The target is a peptidyl-prolyl cis-trans isomerase from Chitinophagaceae, a member of an enzyme class that speeds rotation about the peptide bond preceding proline. Its binding site combines a largely aromatic pocket, a rim of charged side chains and loops, and a greasy stretch of helix near the N-terminus.

Target sequence: MKDFLLVAFLIIMFSSGCSKQETGCMPVKPEAEEPQIIAYASAHGINVTRHSSGIYYEIINSGSGETPAKGSTITVGYVGKLLSDKIFDQNTSYVRKLSDLNEGWQIGIPLIKKGGRIKLIIPSAYGYGCNPKKDGDDNVVIPGNSVLFFDVNLIDLK

The starting design is a helical minibinder of 83 residues: QLPSEDEMRRRLQELVAAGDYDAAFDEFIDYIQQLPPIEQDQAAARLIAGLSGLSEEEALAFVRAINGLSREKRRALFRAVVQ

A model of the two together, with the target as the first chain:
Amino acid sequence: MKDFLLVAFLIIMFSSGCSKQETGCMPVKPEAEEPQIIAYASAHGINVTRHSSGIYYEIINSGSGETPAKGSTITVGYVGKLLSDKIFDQNTSYVRKLSDLNEGWQIGIPLIKKGGRIKLIIPSAYGYGCNPKKDGDDNVVIPGNSVLFFDVNLIDLK
Amino acid sequence: QLPSEDEMRRRLQELVAAGDYDAAFDEFIDYIQQLPPIEQDQAAARLIAGLSGLSEEEALAFVRAINGLSREKRRALFRAVVQ
């Protein structure tokens, strides 16, 4: 009983978006990151549109046919970068259920159809926030409060 | 060599059942960090849900809440939720 109440309390506190003061990381409001996003887009010739969810995108190719749903298994080629242009991840043919991927992708990929290409710029609050991502050697590959760029080709879906 | 998620789930369940919570945490973290970043939180949530009896939604909230904490604090909270 005590352990259940402790776990429930911790989940409620953390699911409410409480800051983790002990790490020194404070969430950044998406509005504060818009100048970085616009500057990055301008520097790279990306004509971004702001989605109502708060992500930024440019559809390079709309594709045709099926639109992916969250339950769809998608095949993508992608490159993921920090706004420094450092690549943190890439794959030429990656197969996964869309619901198994981050929420920025779950919003952005359905904006195109099979065969489409989309560029996404995701404010840190809609990416990983203050939650750094590490590789298998425990090196930080996505720092806290990182704006993320993805260039995604939707090759196939089922 | 990276095991399947099902193989990792079974391995972690064995460690937790044996009371080897620190080993379970270490193997869990090492597995998750070898996955592409775009799937890490969802995979962690599925594994935590299977170890703790939380729903996947609750496990995802837990994973996101602890990700920014020190490894030592994450270890303690992992133990609390799977014990």

All the structures and binding effects described here are computed, and none is measured. At the start, the binder's third helix places Ile38 among the target's Tyr78, Tyr94, Leu101, Trp105 and Phe150, while its fourth and fifth helices cover the target's Val7, Leu10, Ile11 and Phe14. Each step makes one or two swaps in the running best and is judged against it.

The first step pairs Q33E with A61R. The binder's Gln33 rests on the target's Lys134 and hydrogen-bonds to Asp138 and the backbone of Asp135, while Ala61 has no lasting contact. Predicted binding is essentially unchanged, and neither swap is kept. Glu33 only grazes the loop and Arg61 finds no partner, which suggests that the lost hydrogen bonds contribute little.

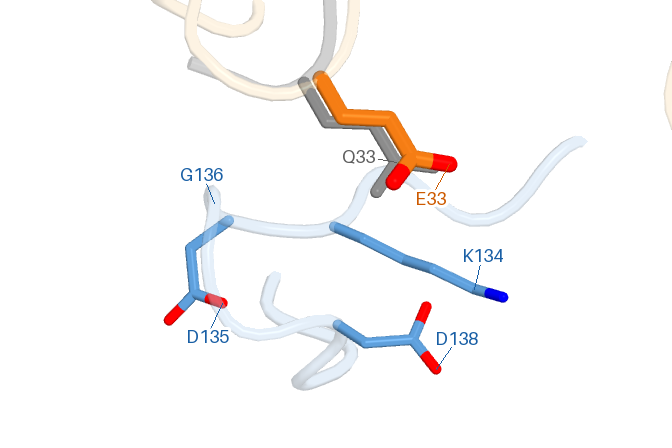
Q33E beside the target's Lys134, Asp135, Gly136 and Asp138, with the old side chain in gray, the new one in orange and target residues in blue. The close-ups each come from a single predicted structure, whose polar contacts are dashed; the text follows the consensus of the predictions, so the two can differ.

Next comes E39Y. The binder's Glu39 hydrogen-bonds to the target's Tyr94 and forms a salt bridge with Arg96. The modelled interface deteriorates sharply, so the swap is dropped. No reliable binding geometry emerges, leaving no new contacts to interpret. The lost charge pair or the ring's bulk may be responsible in this setting.

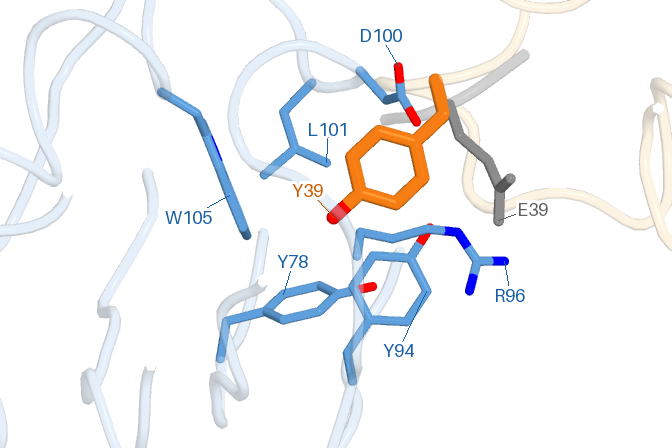
E39Y with the target's Tyr94, Arg96, Asp100 and nearby residues.

R71K alters a binder arginine that only brushes the target's Asp138. The swap is computed to be neutral and is set aside. Lys71 keeps the charge but has no persistent partner, so there was probably little to lose here.

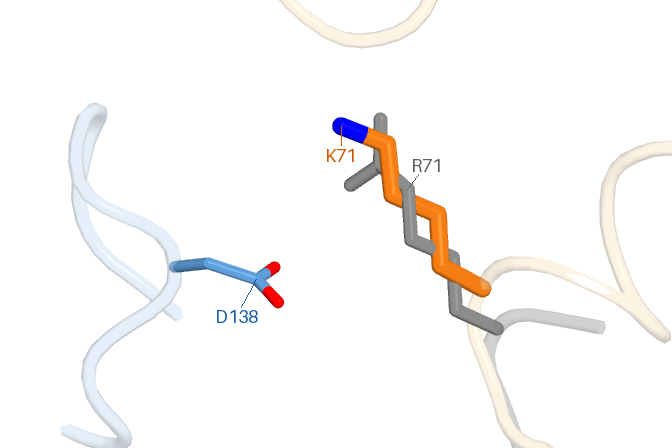
R71K near the target's Asp138.

R64M and G68V are then made together. The binder's Arg64 forms a salt bridge with the target's Glu103, and Gly68 lightly touches Thr23 and the loop from Cys130 to Pro132. The modelled interface holds level, and both original residues stay. Met64 and Val68 merely skim that loop, and the binder's Lys73 loses its salt bridge to the target's Glu22. New packing against the target's N-terminal helix may offset the missing charge pairs.

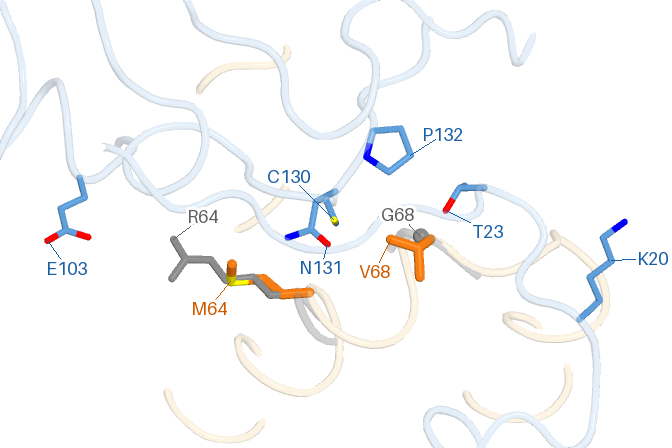
R64M and G68V with target residues including Glu103, Cys130, Asn131 and Pro132.

K73I replaces the binder lysine that lies against the target's Glu22 and pairs with its charge. Predicted binding hardly moves, and the running best stands. Ile73 makes no regular contact, so this salt bridge appears dispensable.

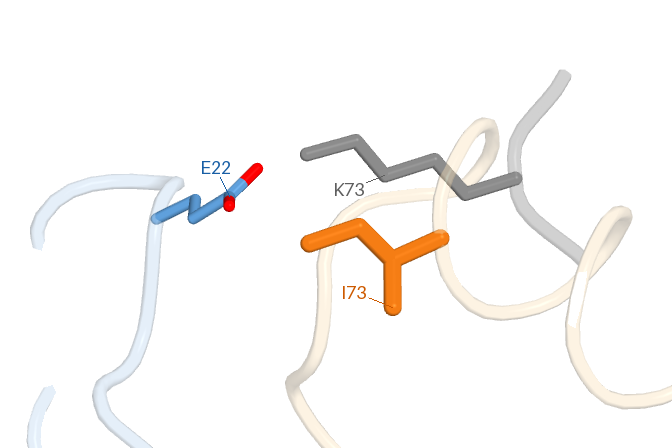
K73I beside the target's Glu22.

L69V shortens a binder loop residue at the edge of the target's Phe14 and Glu22. This too is computed to make little difference and is not retained. Val69 falls out of contact, a loss that is plausibly cheap because leucine touched so lightly.

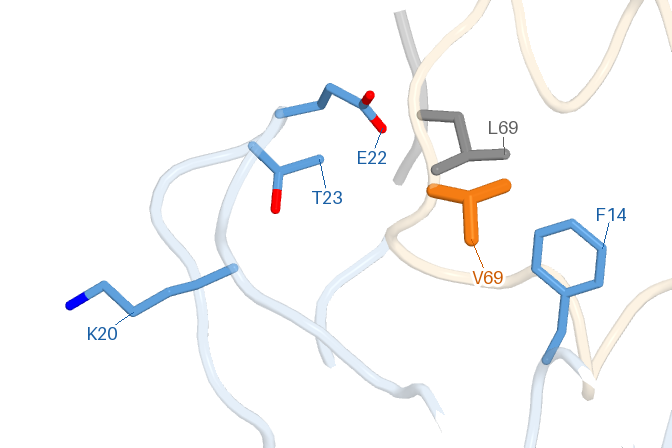
L69V with the target's Phe14, Lys20, Glu22 and Thr23.

Back on the binder's third helix, Q42N changes a glutamine that leans on the target's Asp100. The modelled interface is comparable, so Gln42 remains. Asn42 keeps that packing and adds hydrogen bonds to the backbone of Asp100 and Leu101. Extra hydrogen bonds need not pay, since polar groups must give up water to form them.

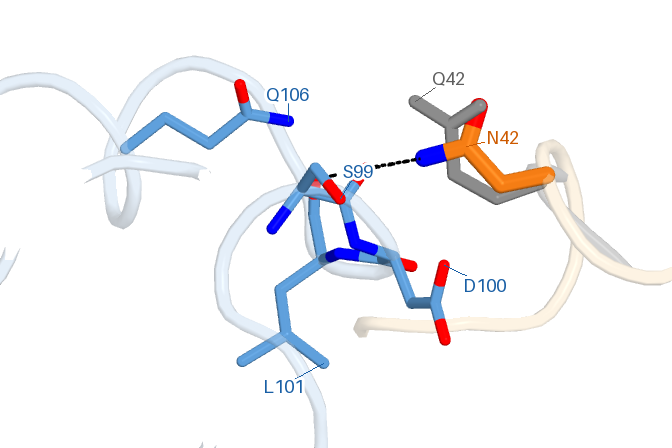
Q42N with the target's Ser99, Asp100, Leu101 and Gln106.

Q42H replaces the same glutamine, again resting on the target's Asp100. The swap is predicted to boost binding and enters the running best. His42 packs against Asp100 and hydrogen-bonds to the target's Gln106 and Leu101 backbone, while the binder's Leu54 gains contact with the target's Val7. Asparagine also reached Leu101, so the advantage more likely comes from the rigid ring's fit or its reach to Gln106.

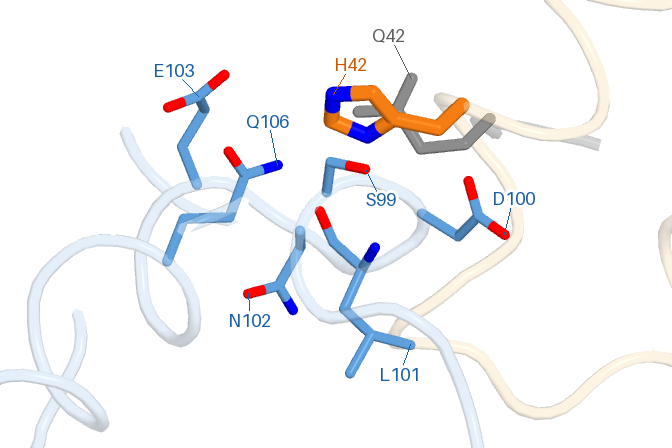
Q42H among target residues including Asp100, Leu101 and Gln106.

P37Y acts at the start of the same helix. The binder's Pro37 now sits against the target's Phe88, Asp89, Tyr128 and Ile142, with a backbone hydrogen bond to Tyr128. The modelled interface improves, and Tyr37 is carried forward. The binder shifts, and the tyrosine trades packing on Tyr128 for contact with Lys133 and Val141. Its backbone also bonds to Asp89, as does that of the binder's Ile38. Proline lacks a backbone NH, so replacing it likely helps by supplying a donor as well as covering more surface.

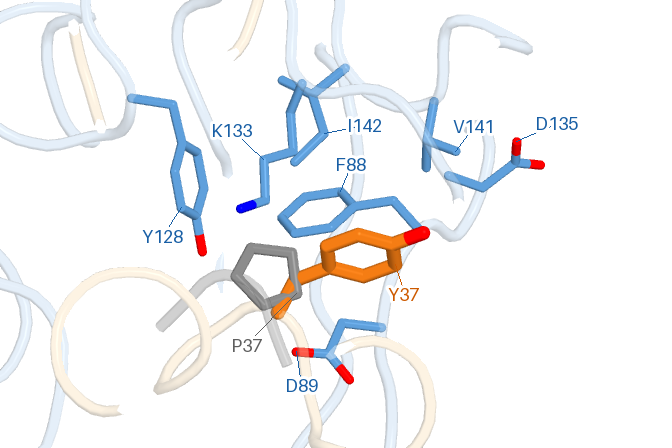
P37Y with the target's Phe88, Asp89, Tyr128, Lys133, Val141 and Ile142.

The following step combines P36H and Q40W. The binder's Pro36 lies on the target's Tyr94, and Gln40 packs against Lys133 and hydrogen-bonds to it. Together the swaps are predicted to diminish binding, and both are discarded. His36 gains hydrogen bonds to the target's Tyr78, Asp89 and Asn91, while Trp40 touches Lys133 and Val141 but loses the hydrogen bond. The binder moves, and its Tyr37 leaves Lys133. The added bulk may disturb the fit, though neither swap can be blamed individually.

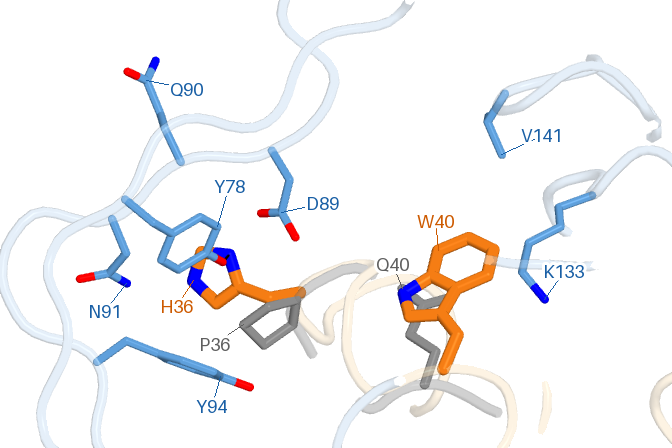
P36H and Q40W with target residues including Tyr78, Asp89, Asn91, Tyr94, Lys133 and Val141.

Y37L is next combined with E39Y. The binder's Tyr37 spans the target's Phe88, Asp89, Lys133, Val141 and Ile142, and Glu39 still engages Tyr94 and Arg96. The pair is computed to be strongly favorable and joins His42 in the running best. Leu37 keeps the tyrosine's partners and backbone hydrogen bonds and also packs against the target's Tyr128. Tyr39 lies across Tyr94, Arg96 and Asp100, replacing a salt bridge with broad ring contact. E39Y fared badly alongside Pro37 and Gln42, so its effect seems to depend on its neighbors. Perhaps leucine seats the helix in a way that accommodates the ring.

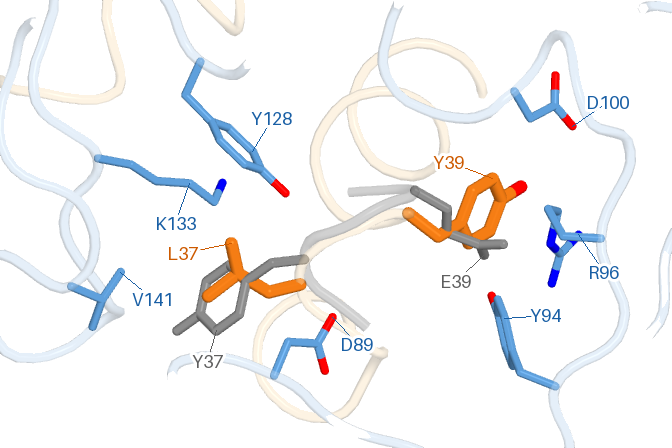
Y37L and E39Y with the target's Asp89, Tyr94, Arg96, Asp100, Tyr128, Lys133 and Val141.

Another step joins L37Y to R71K. The binder's Leu37 fills the patch around the target's Phe88, Tyr128 and Ile142, and Arg71 now hydrogen-bonds with Gly136 and Asp138. Predicted binding is greatly diminished, and the running best is retained. Tyr37 loses the packing against Tyr128, Lys71 makes only glancing contact, and the binder's Gln40 and Asn67 let go of the target's Lys133. Either swap could contribute, since Arg71 is more engaged than when lysine was tried earlier.

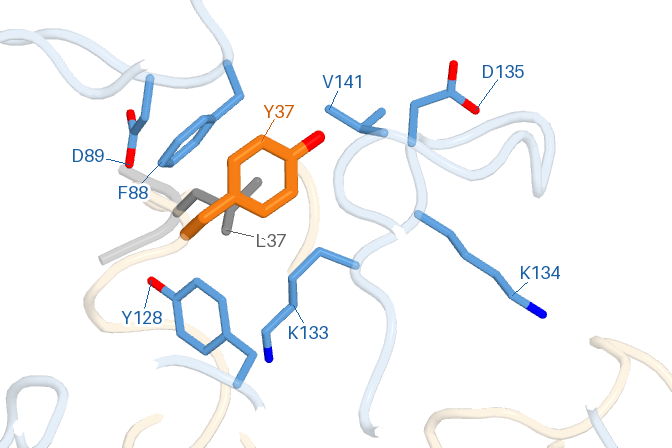
L37Y with the target's Phe88, Asp89, Tyr128, Lys133 and nearby loop residues.

L37Y is also tried with A65Q. The binder's Leu37 occupies the same patch, while Ala65 just reaches the target's Ile11, Phe14 and Asn131. The modelled interface deteriorates steeply, and neither swap survives. Gln65 settles against Phe14, and Tyr37 again gives up packing on Tyr128. L37Y is common to both large losses and is therefore the likelier cause, although it is never tested alone in this background.

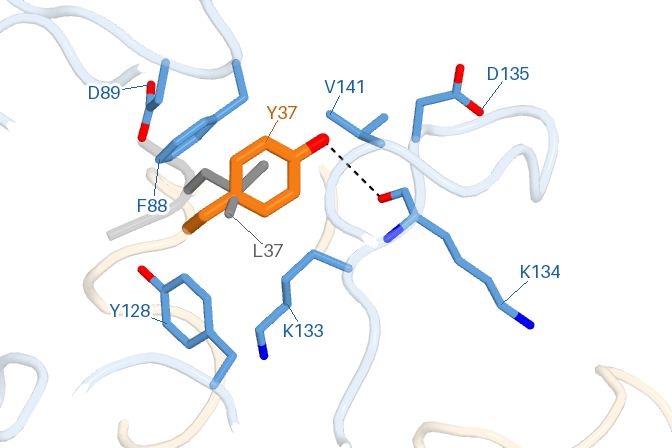
L37Y near the target's Phe88, Asp89, Tyr128, Lys133 and Val141.

D20E lengthens a binder loop residue that has no stable contact with the target. Predicted binding stays about the same, and Asp20 is kept. Glu20 is likewise unengaged, which probably explains the lack of effect.

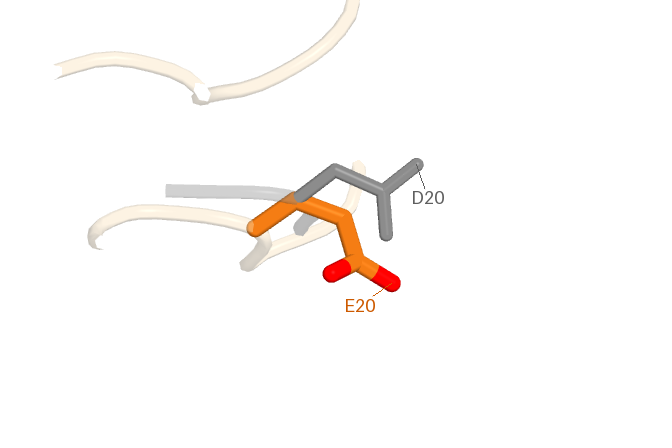
D20E, with no target residue close enough to draw.

Q33H changes the binder glutamine that now rests on the target's Asp135 and Gly136 and bonds to the Gly136 backbone. The swap is computed to be neutral and is left out. His33 preserves these contacts and adds a hydrogen bond to the Lys134 backbone. As with glutamate earlier, the position appears tolerant of different polar side chains.

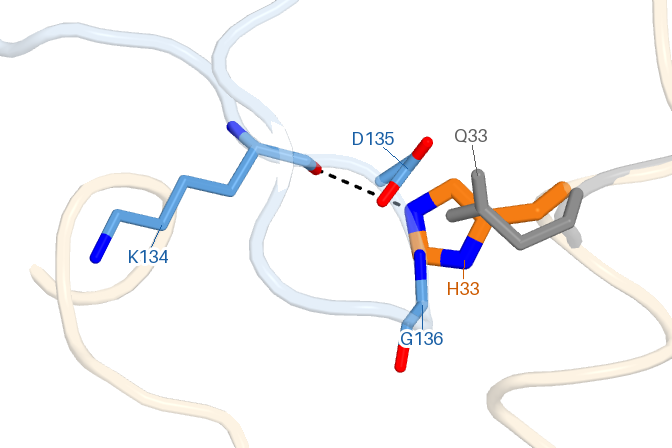
Q33H beside the target's Lys134, Asp135 and Gly136.

The best design overall carries P37L, E39Y and Q42H. It has a confidently modelled interface and is predicted to bind far better than the starting design.

Final sequence: QLPSEDEMRRRLQELVAAGDYDAAFDEFIDYIQQLPLIYQDHAAARLIAGLSGLSEEEALAFVRAINGLSREKRRALFRAVVQ

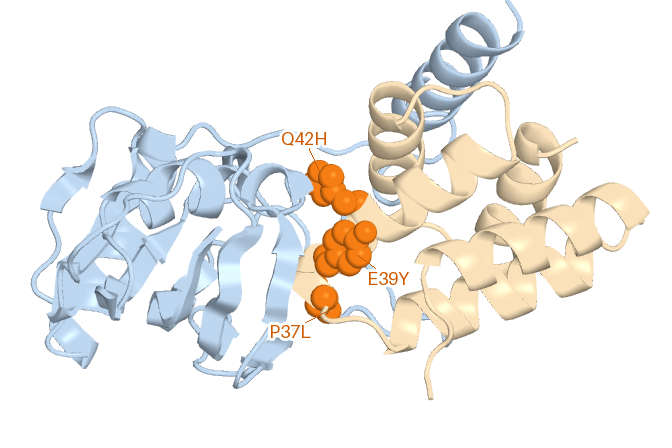
The whole final complex, with the target in pale blue, the binder in pale orange and the side chains that differ from the start as orange spheres.

For this target, the predictions favor an interface carried by the binder's third helix. Ile38, never varied, supplies a branched hydrophobic side chain to the aromatic pocket. Position 37 does best with leucine, which packs between the target's Phe88, Tyr128 and Ile142 and leaves a backbone NH available for Asp89. With Leu37 and His42 present, position 39 suits a tyrosine lying over the target's Tyr94 and Arg96. Position 42 prefers histidine to either amide beside the target's Asp100. Around this core, the binder's Asp41 and Arg46 pair with the target's Lys133 and Asp100, and its Leu54, Phe62 and Leu77 cover the N-terminal helix, though none of these was tested.

The predictions argue against Tyr39 in the starting background, tyrosines at both 37 and 39, and His36 combined with Trp40. They show little reward for the peripheral swaps tried, or for added hydrogen bonds alone. What they favor is close fit along the third helix, with neighboring side chains chosen together.